Engineer: The target is the endoribonuclease YbeY from Candidatus Uhrbacteria, or possibly one domain of it.

Target sequence: MITFEIEQDLVPKSSRLSGERLAAIAHAVSMREGADRGTIGVSFVDDAEIQRLNRLYRNKDKVTDVLSFASDYVEQTGHLGDVIIDFAQAERQAEGDIELELTDLLVHGILHVLGYDHEEPTDAERMFPLQDAIVADVL

The starting design is a 68-residue minibinder: QKVRDRFNEILRKYEDDEVSSAELRMYRRQFENLLKRYGIDEDDLDGDDLMAIVEKIREDFPERVIDR

This is the structural model for those sequences.
Amino acid sequence: MITFEIEQDLVPKSSRLSGERLAAIAHAVSMREGADRGTIGVSFVDDAEIQRLNRLYRNKDKVTDVLSFASDYVEQTGHLGDVIIDFAQAERQAEGDIELELTDLLVHGILHVLGYDHEEPTDAERMFPLQDAIVADVL
Amino acid sequence: QKVRDRFNEILRKYEDDEVSSAELRMYRRQFENLLKRYGIDEDDLDGDDLMAIVEKIREDFPERVIDR
Repeated sequence: MITFEIEQDLVPKSSRLSGERLAAIAHAVSMREGADRGTIGVSFVDDAEIQRLNRLYRNKDKVTDVLSFASDYVEQTGHLGDVIIDFAQAERQAEGDIELELTDLLVHGILHVLGYDHEEPTDAERMFPLQDAIVADVL
Repeated sequence: QKVRDRFNEILRKYEDDEVSSAELRMYRRQFENLLKRYGIDEDDLDGDDLMAIVEKIREDFPERVIDR
């Protein structure tokens, strides 16, 4: 079972992911990825901070919507990784449904933490349908 | 919590106060996970132990960072 440690202080109360939504996301991911157990940290940051993180850890000095930090020590620690979302960027790219956008970004980041990728077409053919299925489960 | 406060102070001084609250949270989570992994009581750590842990976390944190 996957669990979250989340901080949403930067997110307006009306836009925050509810505990019920977070539990639904955790359940939907766990049902589809059965063997994965542990904690994922989730944080929201502004443009300046995600640009700084992107520069420091990926050598790219630009804003992005989500960064995923996957842990190499899961068996020893129970920590799967962290998902960092830029709320301002999510708001700019949401099309009238910020809750759906945050859900989509969070699920996307979780899958990266779990080892999924989409650089190659065959990887994308696995990851994107899974992402869409999980998001559909929690709607 | 006294050890967590000292950990945060050490990390901020190492980064010249540039560490965000999100980054601090990630580092503290790794710190807590290491203590749990090795069965270490945080009350048994001294300042040299904390510095060694901070250095280890900074060197190894984390190996895979993925953009969307």

What does the site look like?

Analyst: It spans target strands carrying Phe69 and Asp82, helices carrying Tyr57 and His112, and neighbouring loops. Every structure and binding effect here is computed, with nothing measured.

Engineer: Each candidate is compared with the parent, the best design so far. What about binder Arg37 to Leu with Glu63 to Lys?

Analyst: The starting design has no reliable placement on the target, so neither old residue has known contacts. The candidate scores level with it and is also unplaced. The parent stays.

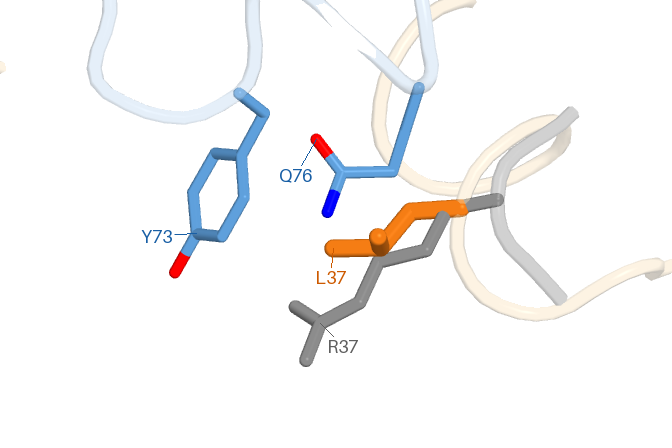
Arg37 to Leu near target Tyr73 and Gln76, with the old binder overlaid on the new pose, the old side chain gray, the new orange and target residues blue. These views use one predicted model apiece and draw its polar contacts as dashes; the text follows the consensus of the predictions, so the two can differ.

Engineer: And Arg29 to Tyr, in the binder's second helix, with Arg68 to Ile at its tail end?

Analyst: Removing these two positive charges leaves predicted binding about unchanged and the pose unresolved. Neither mutation is kept.

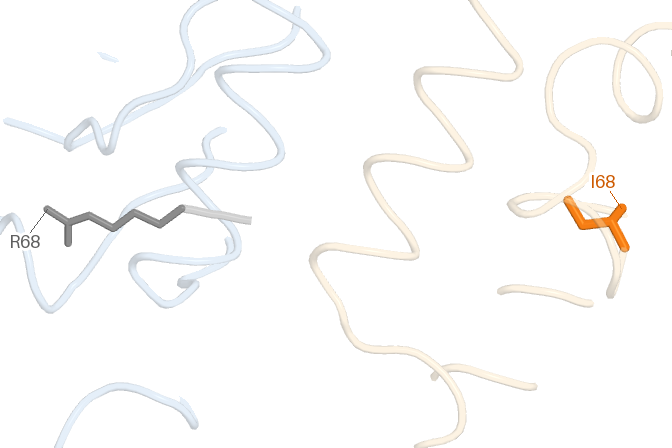
Arg68 to Ile, with the old binder overlaid and no target residue near enough to draw.

Engineer: What about Ile66 to Leu, also in the tail?

Analyst: It scores about the same and is dropped. Both side chains are hydrophobic and of equal size, though without a settled pose I can't say what either touches.

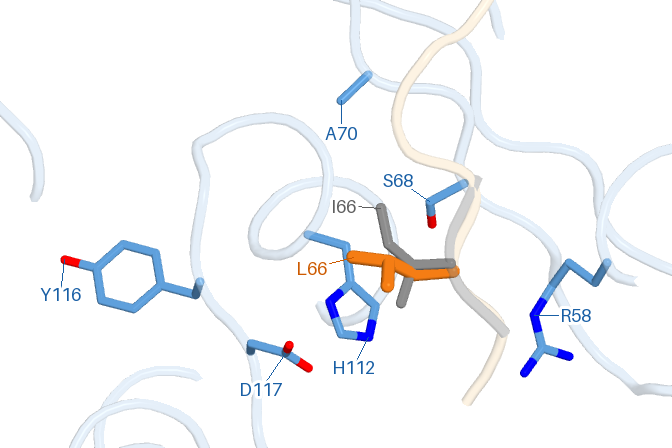
Ile66 to Leu near target Ser68, His112 and Tyr116.

Engineer: How does Arg68 to Leu fare?

Analyst: It is predicted to weaken binding, so arginine stays. Lost charge alone is a doubtful explanation, since the candidate with isoleucine there held level.

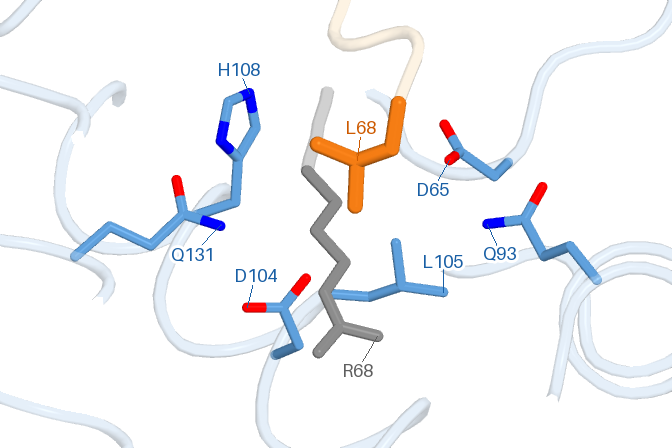
Arg68 to Leu near target Asp65, Asp104 and Leu105, with the old binder overlaid.

Engineer: Suppose Glu23 to Asp and Arg29 to Val, both in the second helix?

Analyst: That scores below the parent and is discarded. Both new residues favor helices less than the old ones, which may matter, but there are no trustworthy contacts to check.

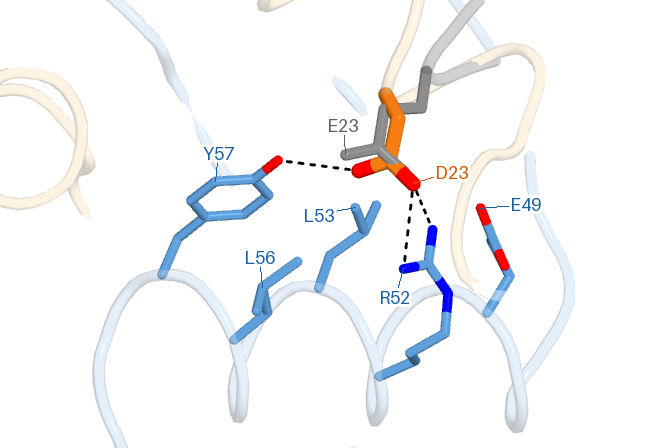
Glu23 to Asp near target Glu49, Arg52 and Tyr57.

Engineer: And Glu23 to Val alone?

Analyst: Replacing the acid with a small hydrophobic group makes little predicted difference. The binder remains unplaced, and glutamate stays.

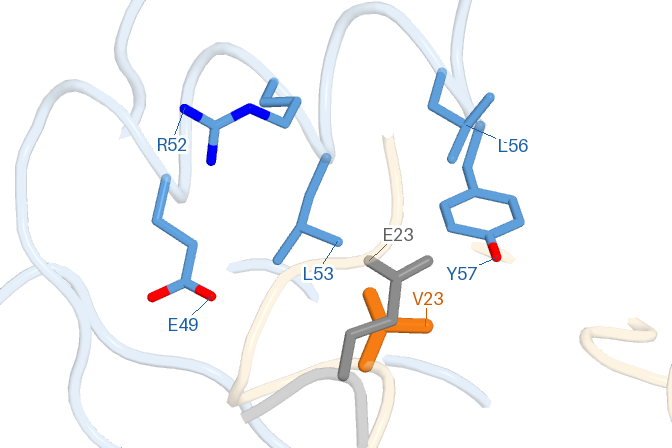
Glu23 to Val near target Arg52, Leu53 and Tyr57.

Engineer: What happens with Val65 to Thr in the tail?

Analyst: Binding is predicted to weaken, so we keep valine. Threonine has a similar shape with a hydroxyl replacing a methyl, hinting that this position prefers a nonpolar group, though the pose is uncertain.

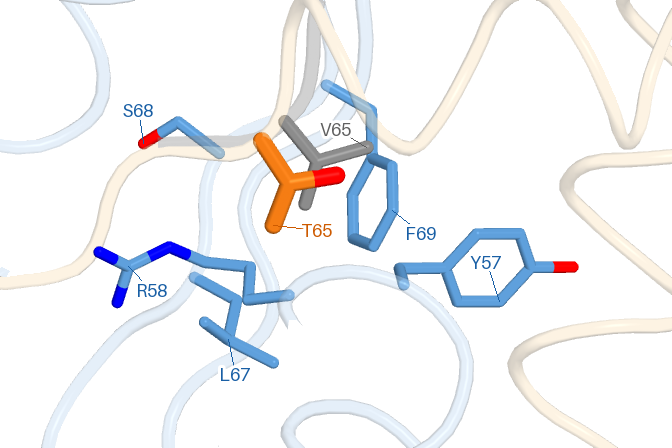
Val65 to Thr near target Tyr57, Leu67 and Phe69.

Engineer: Take Val19 to Thr, in the loop before the second helix, with Arg68 to Asp.

Analyst: The pair scores below the parent and is set aside. It adds a hydroxyl and reverses a charge, and I can't separate those effects.

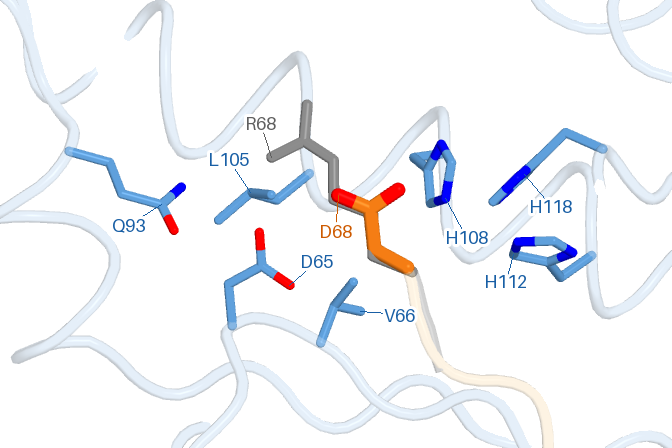
Arg68 to Asp near target Asp65, His108 and His118.

Engineer: What about Arg68 to Asn?

Analyst: This neutral, polar replacement scores level with the parent, again with no dependable pose. It isn't carried forward.

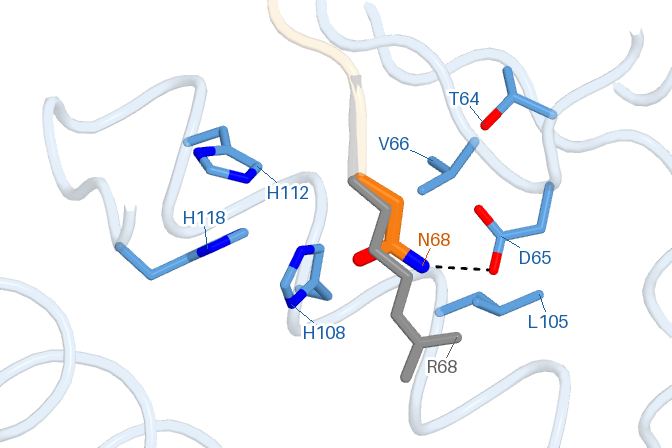
Arg68 to Asn near target Asp65, Val66 and His108.

Engineer: And the loop mutation Ser20 to Glu, with Arg68 to Thr?

Analyst: Together they are predicted to weaken binding, and both are dropped. The binder becomes more negative, but no contacts are available to explain the result.

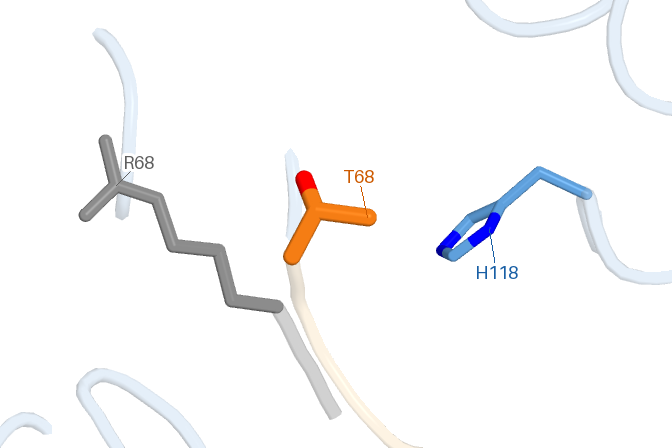
Arg68 to Thr near target His118, with the old binder overlaid.

Engineer: How about Glu18 to Ser, in that same loop, with Val65 to Tyr?

Analyst: This candidate scores below the parent, which stays. With two mutations and no firm placement, the cause is open.

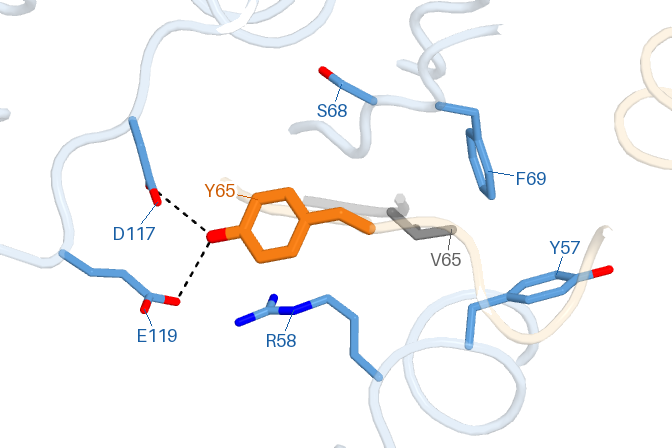
Val65 to Tyr near target Tyr57, Arg58 and Phe69.

Engineer: What do Asp60 to Gln and Pro62 to Arg do in the third helix?

Analyst: Neither old residue has an assignable partner. The pair is predicted to strengthen binding greatly and becomes the parent, now with a confident pose. Gln60 lies against target Asp72, and Arg62 against target Tyr57. Removing aspartate plausibly relieves repulsion from Asp72, while removing proline may steady the helix. Neither mutation can take sole credit.

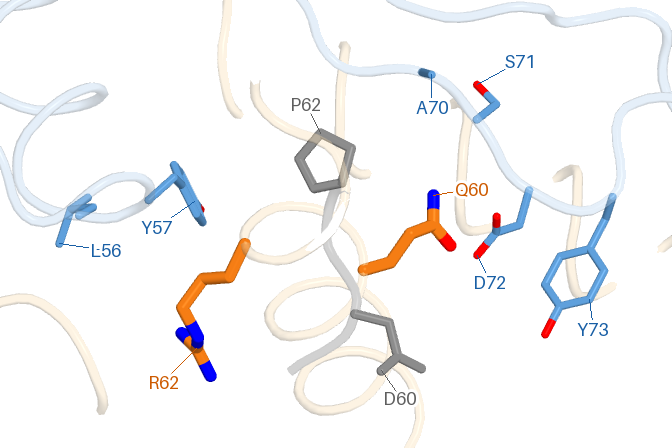
Asp60 to Gln and Pro62 to Arg near target Leu56, Tyr57 and Asp72, with the old binder overlaid.

Engineer: From that parent, what about Gln60 to His with Val65 to Tyr?

Analyst: Gln60 touches target Asp72, and Val65 nestles among target Tyr57, Arg58, Leu67 and Phe69. The candidate scores far below the parent and is dropped. His60 adds a hydrogen bond to Asp72, and Tyr65 keeps valine's neighbours. Elsewhere, binder Arg25 gains a salt bridge, but Arg28 loses one, Glu15 leaves target Leu56, and Asp67 loses its backbone hydrogen bond to target His112. Tyrosine may be too bulky, though neither candidate containing it at position 65 isolates it.

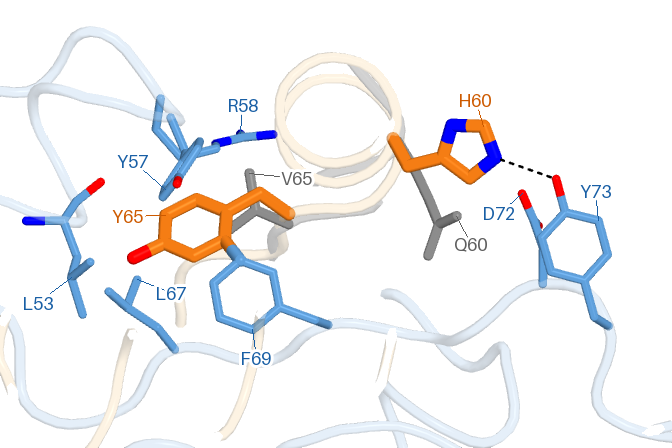
Val65 to Tyr and Gln60 to His near target Tyr57, Leu67, Phe69 and Asp72.

Engineer: And Phe61 to Tyr, in the third helix?

Analyst: Phe61 rests against the rings of target Tyr57 and Phe69. The mutation is predicted to weaken binding sharply, so phenylalanine stays. Tyrosine touches both rings, and binder Arg25, Tyr27 and Arg62 gain contacts, but the links from binder Glu15, Gln60 and Asp67 to target Leu56, Asp72 and His112 disappear. The hydroxyl probably fits this aromatic patch poorly and shifts the binder.

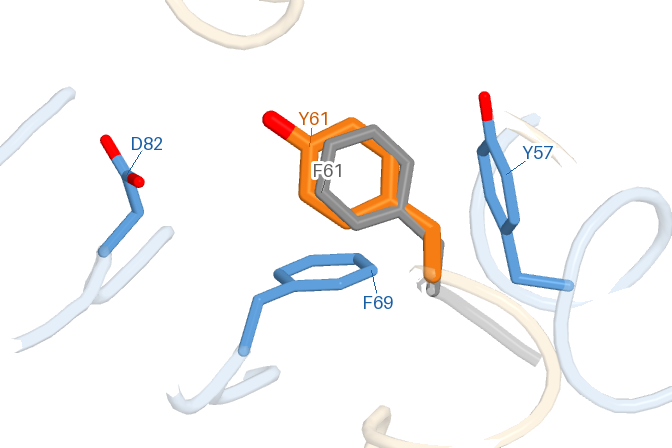
Phe61 to Tyr near target Tyr57, Phe69 and Asp82.

Engineer: What about Leu34 to Ile, in the second helix?

Analyst: Leu34 contacts target Tyr73. Isoleucine scores above the parent and is carried forward. It still meets Tyr73, now joined by binder Tyr38. Binder Asn33 moves from target Thr77 to His79, hydrogen bonding to its backbone, and binder Lys36 leaves Thr77. The different branching may reseat the helix against this target loop.

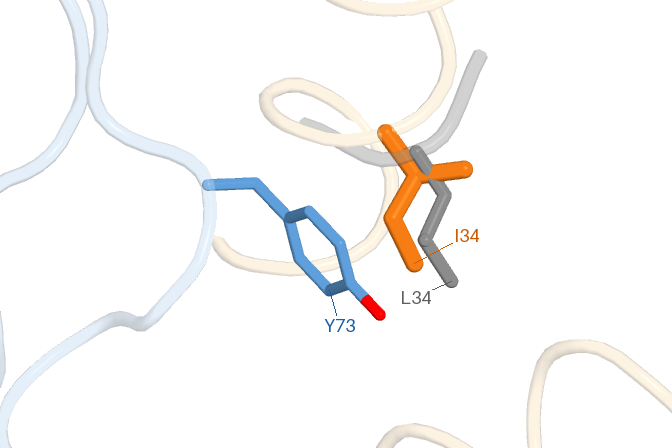
Leu34 to Ile beside target Tyr73.

Engineer: Then Tyr38 to Leu with Ile66 to Leu?

Analyst: Tyr38 leans on target Tyr73, while Ile66 touches target His112 and forms a backbone-to-backbone hydrogen bond with Ser68. Predicted binding hardly changes, so the parent stays. Leu66 preserves both interactions, Leu38 has no lasting partner, and binder Arg68 loses contact with target Val66. This suggests the Tyr38 contact is dispensable.

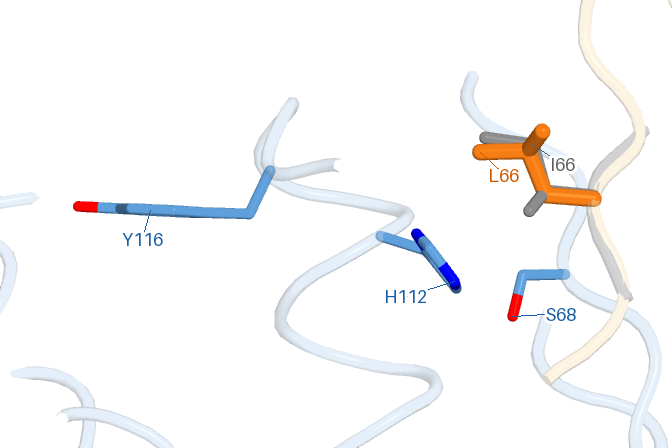
Ile66 to Leu near target Ser68, His112 and Tyr116.

Engineer: And binder Arg58 to Tyr, in the third helix?

Analyst: The arginine only grazes target Tyr57. Tyrosine is predicted to strengthen binding and is kept. It packs against target Leu56 and Tyr57, while binder Glu15 gives up Leu56 and binder Asp17 loses its contacts with target Arg52 and Arg55. A broad ring probably covers this hydrophobic surface well enough to outweigh those losses.

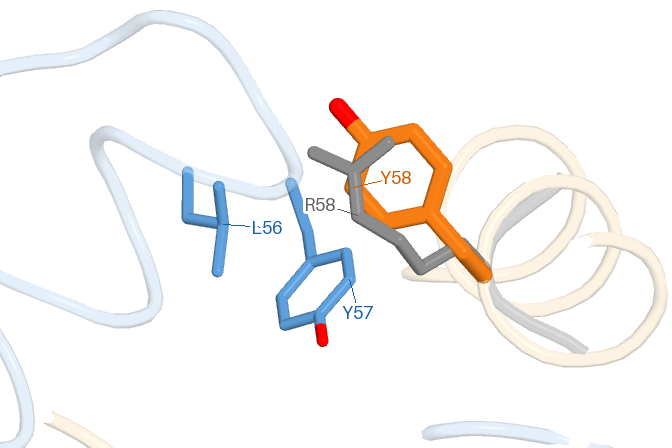
Binder Arg58 to Tyr beside target Leu56 and Tyr57.

Engineer: Which design is best overall?

Analyst: That one, combining Leu34 to Ile, Arg58 to Tyr, Asp60 to Gln and Pro62 to Arg. It scores far above the start, with a confidently predicted interface.

Final sequence: QKVRDRFNEILRKYEDDEVSSAELRMYRRQFENILKRYGIDEDDLDGDDLMAIVEKIYEQFRERVIDR

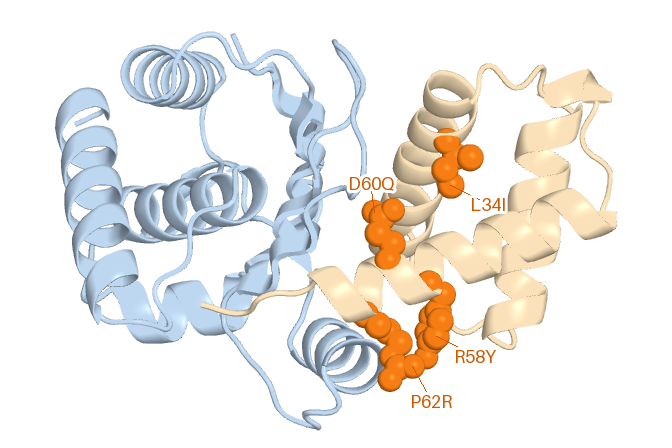
The final complex, with the target pale blue, the binder pale orange and side chains that differ from the start as orange spheres.

Engineer: So what does this target want from a binder?

Analyst: The predictions favor hydrophobic cover around target Leu56, Tyr57 and Phe69, supplied by binder Tyr58, Phe61 and a compact Val65, with Met26 also meeting Phe69. They favor glutamine at binder position 60 together with arginine at 62, and isoleucine over leucine at 34. Position 66 bonds to target Ser68 through its backbone and appears to accept either isoleucine or leucine.

Complementary charges surround that core in the model. Binder Glu15 and Glu23 pair with target Arg52, and binder Asp67 with target Arg58. Binder Arg29 pairs with target Glu5 and Asp82, Arg64 with Asp72, and Arg68 with Asp65 and Asp104. Their individual value is uncertain, since those mutated were changed only before a pose emerged.

The predictions argue against tyrosine at binder position 61 and against restoring Asp60 and Pro62 together. More tentatively, they disfavor threonine or tyrosine at 65 and leucine at 68.